# Side-chain substitutions in a minibinder against a plant bHLH ACT-like domain

The target is a plant bHLH transcription factor ACT-like domain-containing protein.

Target sequence: MACKVQKRVVVALRRRLHILRFRTNSNNNNVQHSTFSSYIIAQINSIANSTFLQIQKLKLALETVKREYKNLIATRRCYISLLNNVNKDNKDVKIDKIRAGTFMVKVTCEKGGDKLVSILEAFEDICVNVQQARVSCKNEFSIEAIIVAEDQTLDVTYITQVLLKAIGNQSSEKGSEVLDNFNKL

Starting binder sequence: MELLAAFRDASTGRPYNIFLREDRPNRLAAVYSDDEPQAGEREYQSGDQRVRVTVDEDGTTVTITVL

Computed backbone of the complex, before any changes:
């Protein structure tokens, strides 16, 4: 909802800047101003490009912060749950070590939540590169990936725990009393 | 950030945009988006990195391969 409004504003701003660019070009037939006109056009183009990139960066950052907030809420709940029992559920994480530092990962779980975002952030957190990924969200969410770890000592057990946390940490969007202990994010 | 693909989460109907991070090769990020998936196969290149992306006709399956 907010992203849609911001996207529309960016598009409208770009149109207005393009129109200004055209009008400047049309009205500038002055020989003394040809170098000045080129400078003004370059400044307008630079501002338009920079503004568009800033809006895209802010959009990504906003979604990242929203996810971090949700993940923090779910982390405490999942931490206690993992200490008790992580059996059962429709979750399945299977990891095969192909060679040192290279793993075949298959994650399957129920649809919903930010599963893909959580898994990709987990890969970033453990510093793995993705060589191949197949993501499907038809009947259930699934991702199959070949990942290459920068740390050759990374083991299957740790990766499994991180991925189980990532798919089990999907929490409701509502705040909880647990967040009050963190003050804010 | 370079946009690689959009695909649809069938349970929510919302597309995800998948990006290639410019500051680290072979690192991916995703964010919800209003962009509609486009089926087909595409290749992207950033520096010496080549990436092939395939989106199925429904836009619900994405395959990403670093070449």
């Amino acid at each position: 909802m907010a992203c849609k409004v911001q996207k529309r504003v960016v598009v409208a701003l770009r149109r207005r800047l393009h129109i200004l660019r055209f009008r400047t070009n049309s009205n500038n037939n002055n020989v003394q101003h040809s170098t000045f006109s080129s400078y003004i056009i370059a400044q307008i183009n630079s501002i338009a490009n920079s503004t568009f990139l800033q809006i895209q960066k802010l959009k990504l950052a906003l979604e990242t912060v929203k996810r971090e907030y949700k993940n923090l809420i779910a982390t405490r709940r999942c931490y206690i749950s993992l200490l008790n029992n992580v059996n059962k559920d429709n979750k399945d994480v299977k990891i095969d070590k192909i060679r040192a530092g290279t793993f075949m990962v298959k994650v399957t779980c129920e649809k919903g939540g930010d599963k893909l975002v959580s898994i990709l952030e987990a890969f970033e957190d453990i510093c793995v590169n993705v060589q191949q990924a197949r993501v499907s969200c038809k009947n259930e969410f699934s991702i199959e990936a070949i990942i290459v770890a920068e740390d050759q000592t990374l083991d299957v057990t740790y990766i499994t725990q991180v991925l189980l946390k990532a798919i089990g940490n999907q929490s409701s969007e509502k705040g909880s009393e647990v967040l009050d202990n963190f003050n804010k994010l | 950030m370079e946009l690689l693909a959009a695909f649809r989460d069938a349970s929510t109907g919302r597309p995800y945009n998948i990006f290639l991070r410019e500051d680290r090769p072979n690192r991916l990020a995703a964010v919800y988006s209003d962009d509609e998936p486009q089926a087909g196969e595409r290749e992207y290149q950033s520096g010496d990195q080549r990436v092939r992306v395939t989106v199925d006709e429904d836009g619900t399956t994405v395959t990403i391969t670093v070449l």

All structures and binding effects described here are predicted by computation, not measured.

1. The likely effect of substituting Y to M at position 32, T to K at 60 and V to K at 62 is much weaker binding. In the starting design, which remains the template, Y32 hydrogen-bonds to target G113 and D114, while T60 and V62 pair through their backbones with target C137 and V135. The variant cannot be placed reliably. Added positive charge near target K138 may contribute.

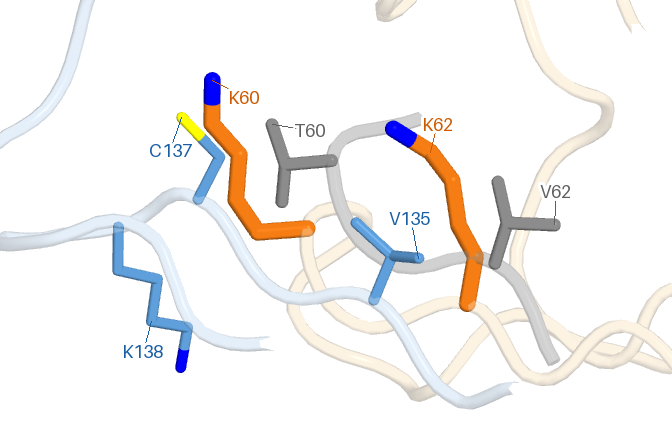
T to K at 60 and V to K at 62 beside target V135, C137 and K138, with old side chains gray, new ones orange and target residues blue. These views use one predicted model apiece and draw its polar contacts as dashes; the text goes by what most predictions agree on, which may be fewer bonds.

2. Between the template and a design with F to L at position 7, P to E at 25, N to Y at 26 and T to I at 63, the template is predicted to bind far better. Its F7 rests against target L116 and V135, and its N26 shares a backbone hydrogen bond with target V130; the other two positions are peripheral. No dependable complex emerges, so the loss cannot be traced to one substitution.

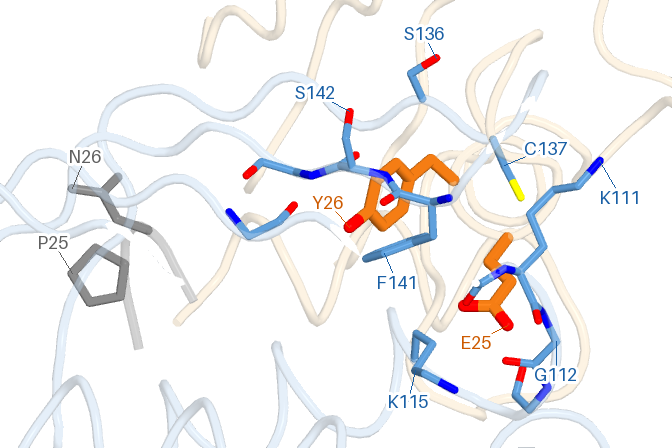
N to Y at 26 and P to E at 25, overlaid on the earlier pose, with target residues including K111, C137 and F141.

3. Substituting Y to H at position 16, N to Q at 26, A to Y at 29 and V to Y at 66 is computed to be favorable. Binder H16 keeps contact with target L116 but gives up G113 and V117. Binder Q26 preserves the old contacts, and Y29 only grazes target L120. The larger Y66 now reaches target V130 as well as Q131, and binder R21 gains a salt bridge to target E124. Either gain could help, though neither is isolated. This design becomes the template.

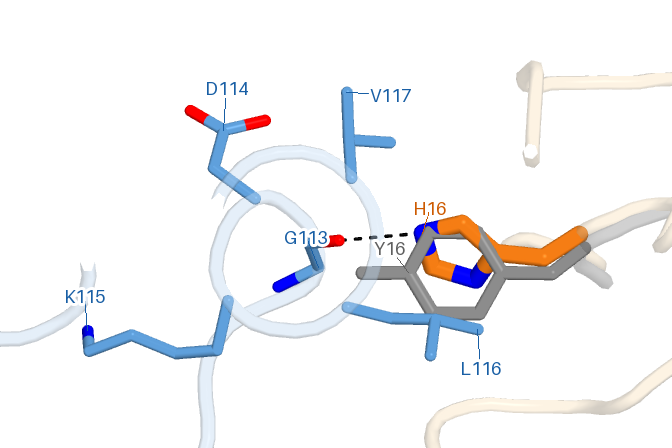
Y to H at 16 beside target G113 through V117.

4. With A to E at position 10 and Q to R at 49, predicted engagement of the target intensifies. Binder E10 brings a negative charge near target K111, a plausible attraction, but only brushes it. Position 49 has no stable target contact before or after, and binder Y32 loses its bond to target G113. The contacts do not clearly explain the gain. Both substitutions are carried forward.

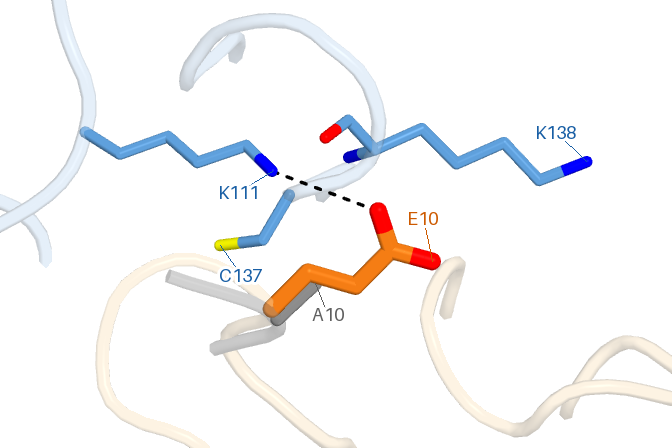
A to E at 10 near target K111, C137 and K138.

5. For the design with S to V at position 46, modelled affinity declines sharply. Neither side chain at this strand position makes lasting contact with the target. The only change, binder R27 slipping off target V128, hardly accounts for so large an effect. The template is kept.

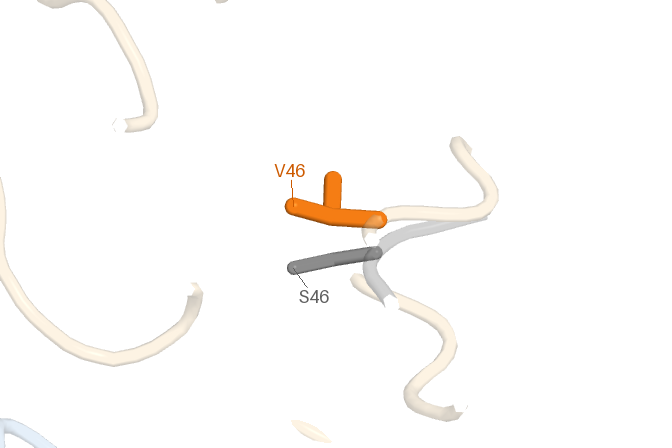
S to V at 46, with no target residue near enough to draw.

6. In the presence of R to Y at position 8, predicted binding appears greatly diminished. Both side chains at this loop position merely skim target C137. The substitution removes a positive charge and adds a ring, but the contacts offer no explanation, and it is discarded.

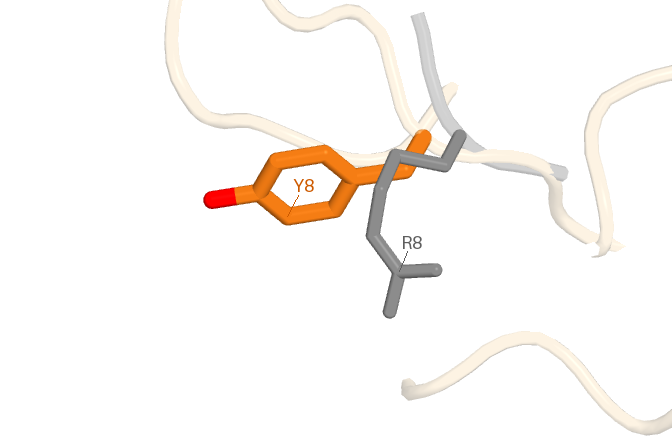
R to Y at 8, with no target residue near enough to draw.

7. Substituting R to K at position 8, I to E at 18 and T to S at 65 is likely to weaken binding severely. The template's I18 leans on target L116, whereas R8 and T65 lie at the margin. The variant has no trustworthy pose and is dropped. A carboxylate against a leucine is a plausible cause, although position 8 has already proved sensitive on its own.

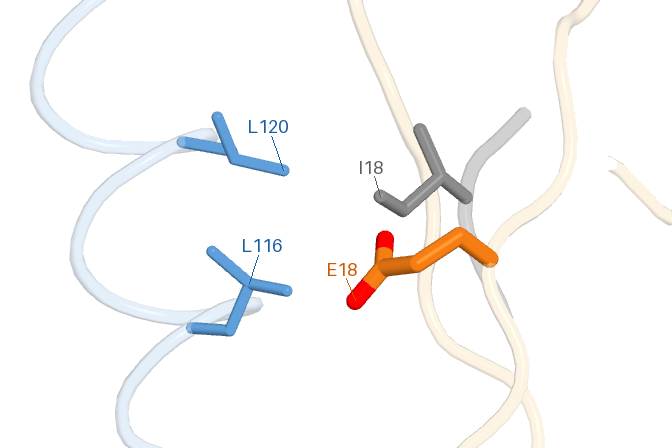
I to E at 18 beside target L116 and L120.

8. Of the template and the design with A to I at position 6, the better predicted binder is the variant, which becomes the template. This strand position has no persistent target contact in either. Nearby, binder E10 and S11 gain backbone hydrogen bonds to target C137, and S11 to G112, while some packing by binder F7, S11 and Y32 is lost. Isoleucine favors strands and may act indirectly, by steadying the approach to this loop.

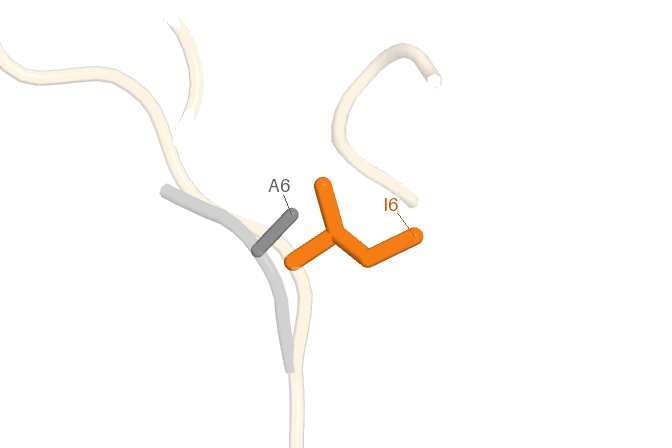
A to I at 6, with no target residue near enough to draw.

9. N to E at position 17 is computed to be unfavorable, and the template stands. Neither residue on this binder strand holds a target contact. However, the backbone bonds just gained by binder E10 and S11 disappear, and the earlier packing of F7 on target C137 and S11 on target K111 returns. This reversal suggests that the loop responds to substitutions outside the interface.

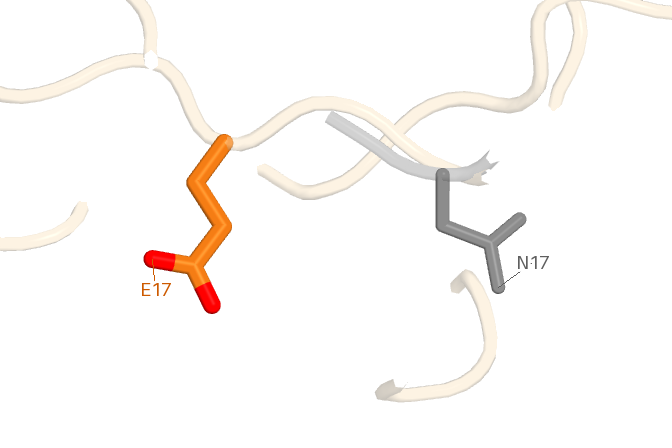
N to E at 17, with the old binder overlaid on the new pose and no target residue near enough to draw.

10. With T to A at position 12, L to A at 20 and S to V at 46, modelled engagement strengthens, and all three enter the template. The alanines give up faint contacts with target G113 and L120, and V46 stays out of reach. Binder F7 now also meets target S136, C137 and F141, perhaps outweighing the backbone bonds lost by binder E10 and S11. V46 was strongly unfavorable alone in design 5, so its effect may depend on context, or its companions may compensate.

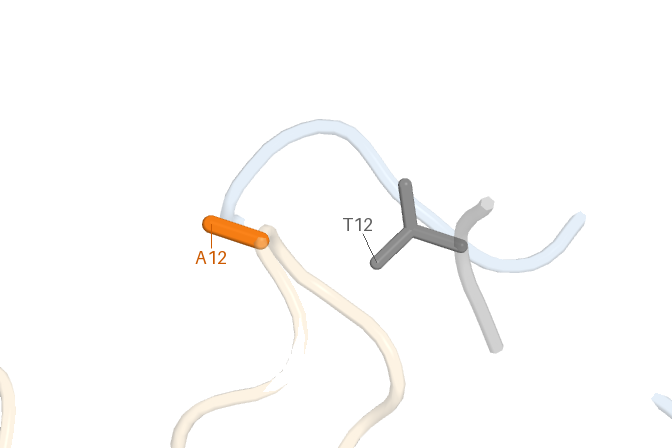
T to A at 12, with the old binder overlaid on the new pose and no target residue near enough to draw.

11. For the design with F to Y at position 7, E to Q at 10, Q to R at 26 and Y to F at 66, predicted affinity falls steeply. Binder Y7 loses target S136 and F141, possibly because its hydroxyl suits this largely nonpolar site poorly. Neutral Q10 forfeits the salt bridge that the template's E10 now makes with target K111. Binder R26 loses a hydrogen bond to target Q131, and F66 keeps only its backbone pairing. None is retained.

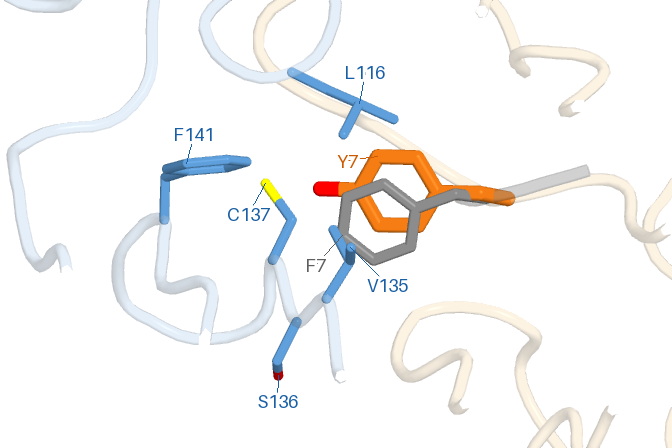
F to Y at 7 among target L116, V135, S136, C137 and F141.

12. Given R to L at position 27, L to F at 28 and T to N at 60, modelled binding appears much reduced. The template's R27 forms salt bridges with target E124 and E150 and hydrogen bonds with V128 and N129; leucine can supply none of these. Binder F28 extends to target A133, and N60 loses the hydrogen bond to target K138. The pose shifts, and the design is rejected. Losing the arginine is a likely, but not isolated, cause.

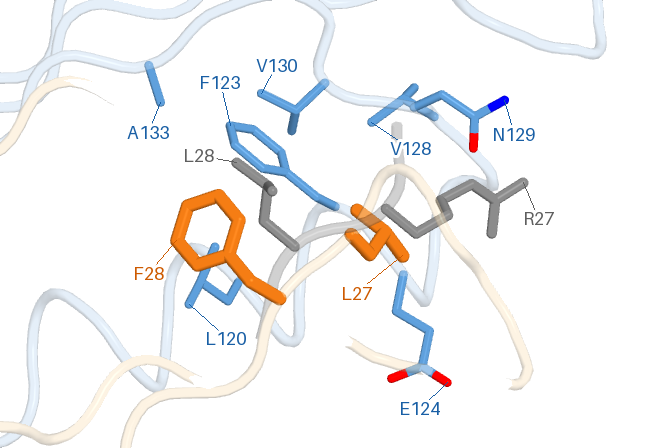
R to L at 27 and L to F at 28 near target L120, E124, V128, N129 and V130.

13. The expected effect of I to R at position 64 is far weaker binding, so the template is unchanged. The arginine keeps the backbone pairing with target A133 and adds hydrogen bonds to the backbone of target V130 and Q131. Meanwhile, binder Q26 loses a bond to V130, and binder D9 and S11 lose contacts with target C137 and D114. The long, charged side chain may compete with Q26, or forfeit the strand support that isoleucine provides.

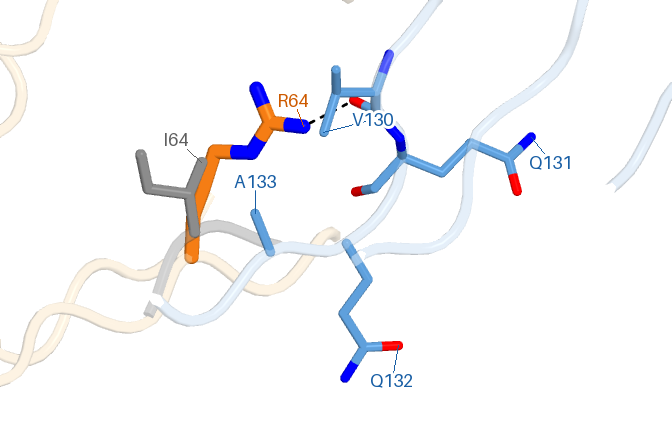
I to R at 64 alongside target V130 through A133.

14. Against a design with E to Q at position 10, L to E at 28 and Y to D at 32, the template is by far the better predicted binder. No credible complex is obtained. The substitutions remove the charge paired with target K111, put an acid where leucine meets target L120 and V130, and put another where tyrosine bonds to target D114. Each is a plausible mismatch.

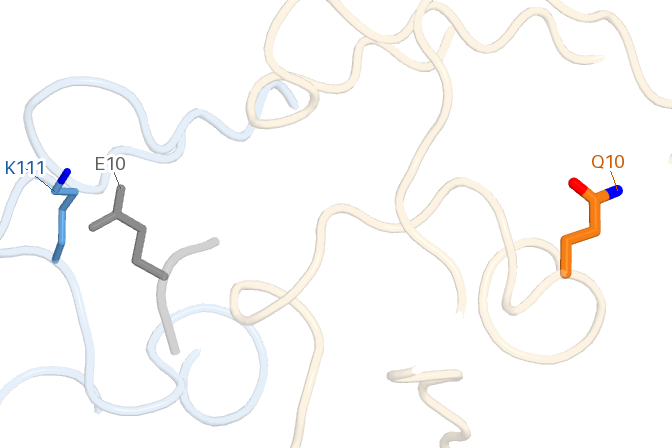
E to Q at 10, overlaid on the earlier pose, near target K111.

15. Substituting F to M at position 7, S to D at 11, I to V at 18 and D to F at 56 is predicted to be unfavorable, and is not adopted. Binder M7 loses target L116 and F141, and the shorter V18 scarcely reaches L116. Binder D11 makes backbone-directed hydrogen bonds but sits close to the like charge of target D114. The salt bridges from binder positions 56 and 58 to target K138 both vanish. Packing and charge may each contribute.

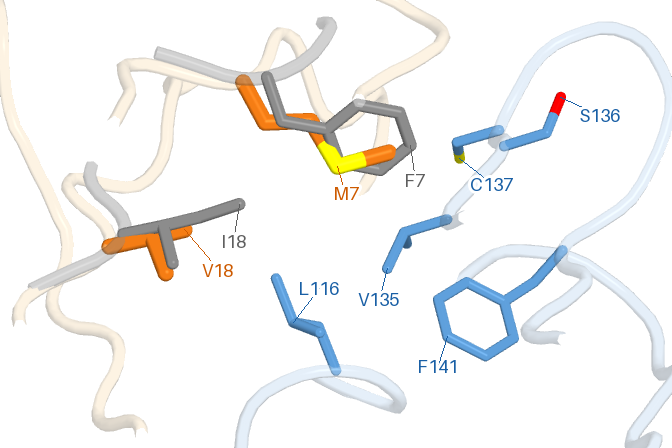
F to M at 7 and I to V at 18 near target L116, V135, C137 and F141.

16. With Y to I at position 29, computed engagement persists essentially unchanged. The template's Y29 now lies against target E124 and hydrogen-bonds to it, whereas isoleucine only brushes target L120. Binder A30 gains contact with target V117, and binder Y66 a hydrogen bond to target Q131. The tyrosine's bond thus seems dispensable or compensated. The template keeps Y29.

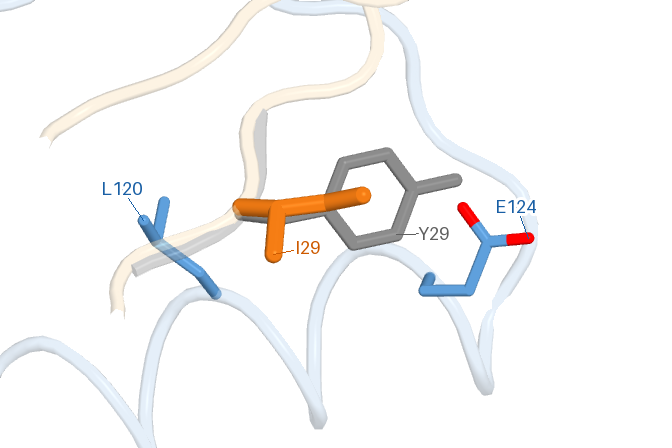
Y to I at 29 beside target L120 and E124.

17. For the design with E to Q at position 10, L to F at 28, D to G at 58 and T to A at 65, expected affinity drops markedly. Binder Q10 trades the salt bridge with target K111 for a hydrogen bond to D114, and G58 abandons the bridge to target K138. Binder F28 and A65 keep the old contacts, while binder S11, Q26 and Y29 lose hydrogen bonds. The missing charge pairs may matter, though the bulkier ring could too. The template is retained.

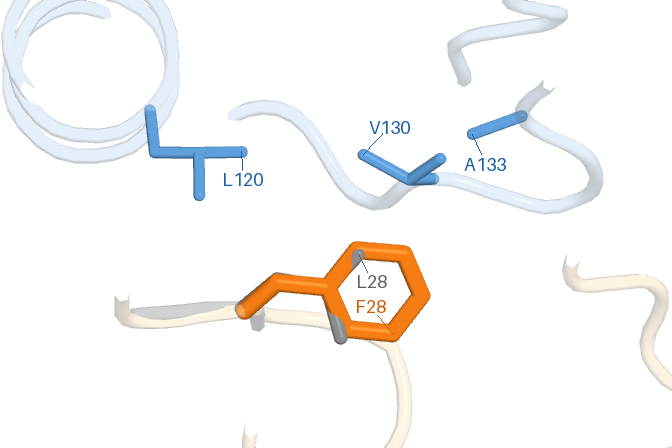
L to F at 28 among target L120, V130 and A133.

18. In the presence of I to L at position 18, L to M at 28, T to D at 63 and T to E at 65, predicted binding appears severely diminished. The first two reshape side chains facing target L116, L120 and V130. The others replace strand-favoring threonines with acids, on the binder strand that pairs with the target. Without a reliable pose, these effects cannot be separated, and the design is set aside.

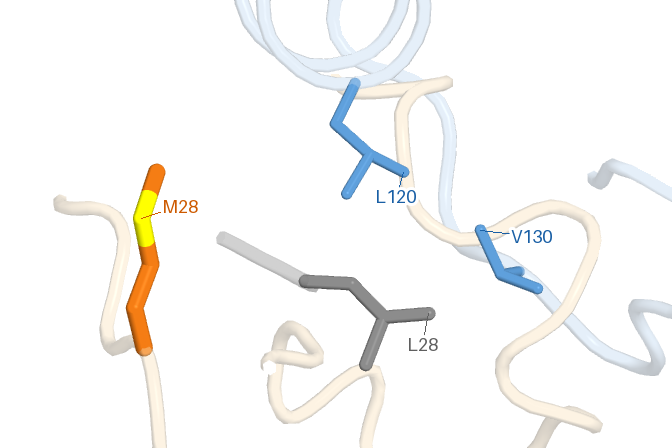
L to M at 28, overlaid on the earlier pose, near target L120 and V130.

The best design overall is design 10, which also carries the substitutions of designs 3, 4 and 8. It is predicted to bind far better than the starting design, with a confidently modelled interface.

Final binder sequence: MELLAIFRDESAGRPHNIFAREDRPQRLYAVYSDDEPQAGEREYQVGDRRVRVTVDEDGTTVTITYL

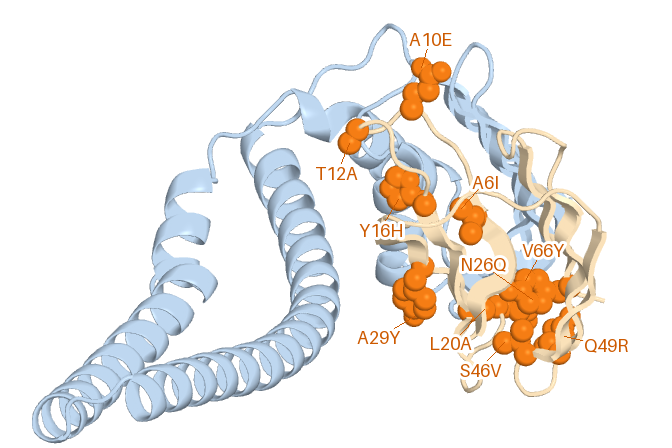
The final complex, with the target pale blue, the binder pale orange and side chains that differ from the start as orange spheres.

For this target, the predictions favor a binder that extends its sheet: the backbones of binder T60, V62, I64 and Y66 pair with target C137, V135, A133 and Q131, and binder Q26 with target V130. Beside this seam, they favor phenylalanine at binder position 7, isoleucine at 18 and leucine at 28, covering the nonpolar surface formed by target L116, L120, V130, V135 and F141.

Around that surface, they favor complementary charge: binder R27 toward target E124 and E150, binder E10 toward target K111, and binder D56 and D58 toward target K138. Target D114 is met by neutral hydrogen-bond donors, binder S11 and Y32. Position 29 accepts tyrosine or isoleucine, and isoleucine is preferred to alanine at 6.

The predictions disfavor new charges on the pairing strand or against the nonpolar surface, acids beside target D114, and removal of the salt bridges. Most of these preferences are inferred from combined substitutions; only the penalties for Y8, E17, R64 and, in one template, V46 are isolated. Even positions with little or no target contact therefore cannot be assumed free to vary.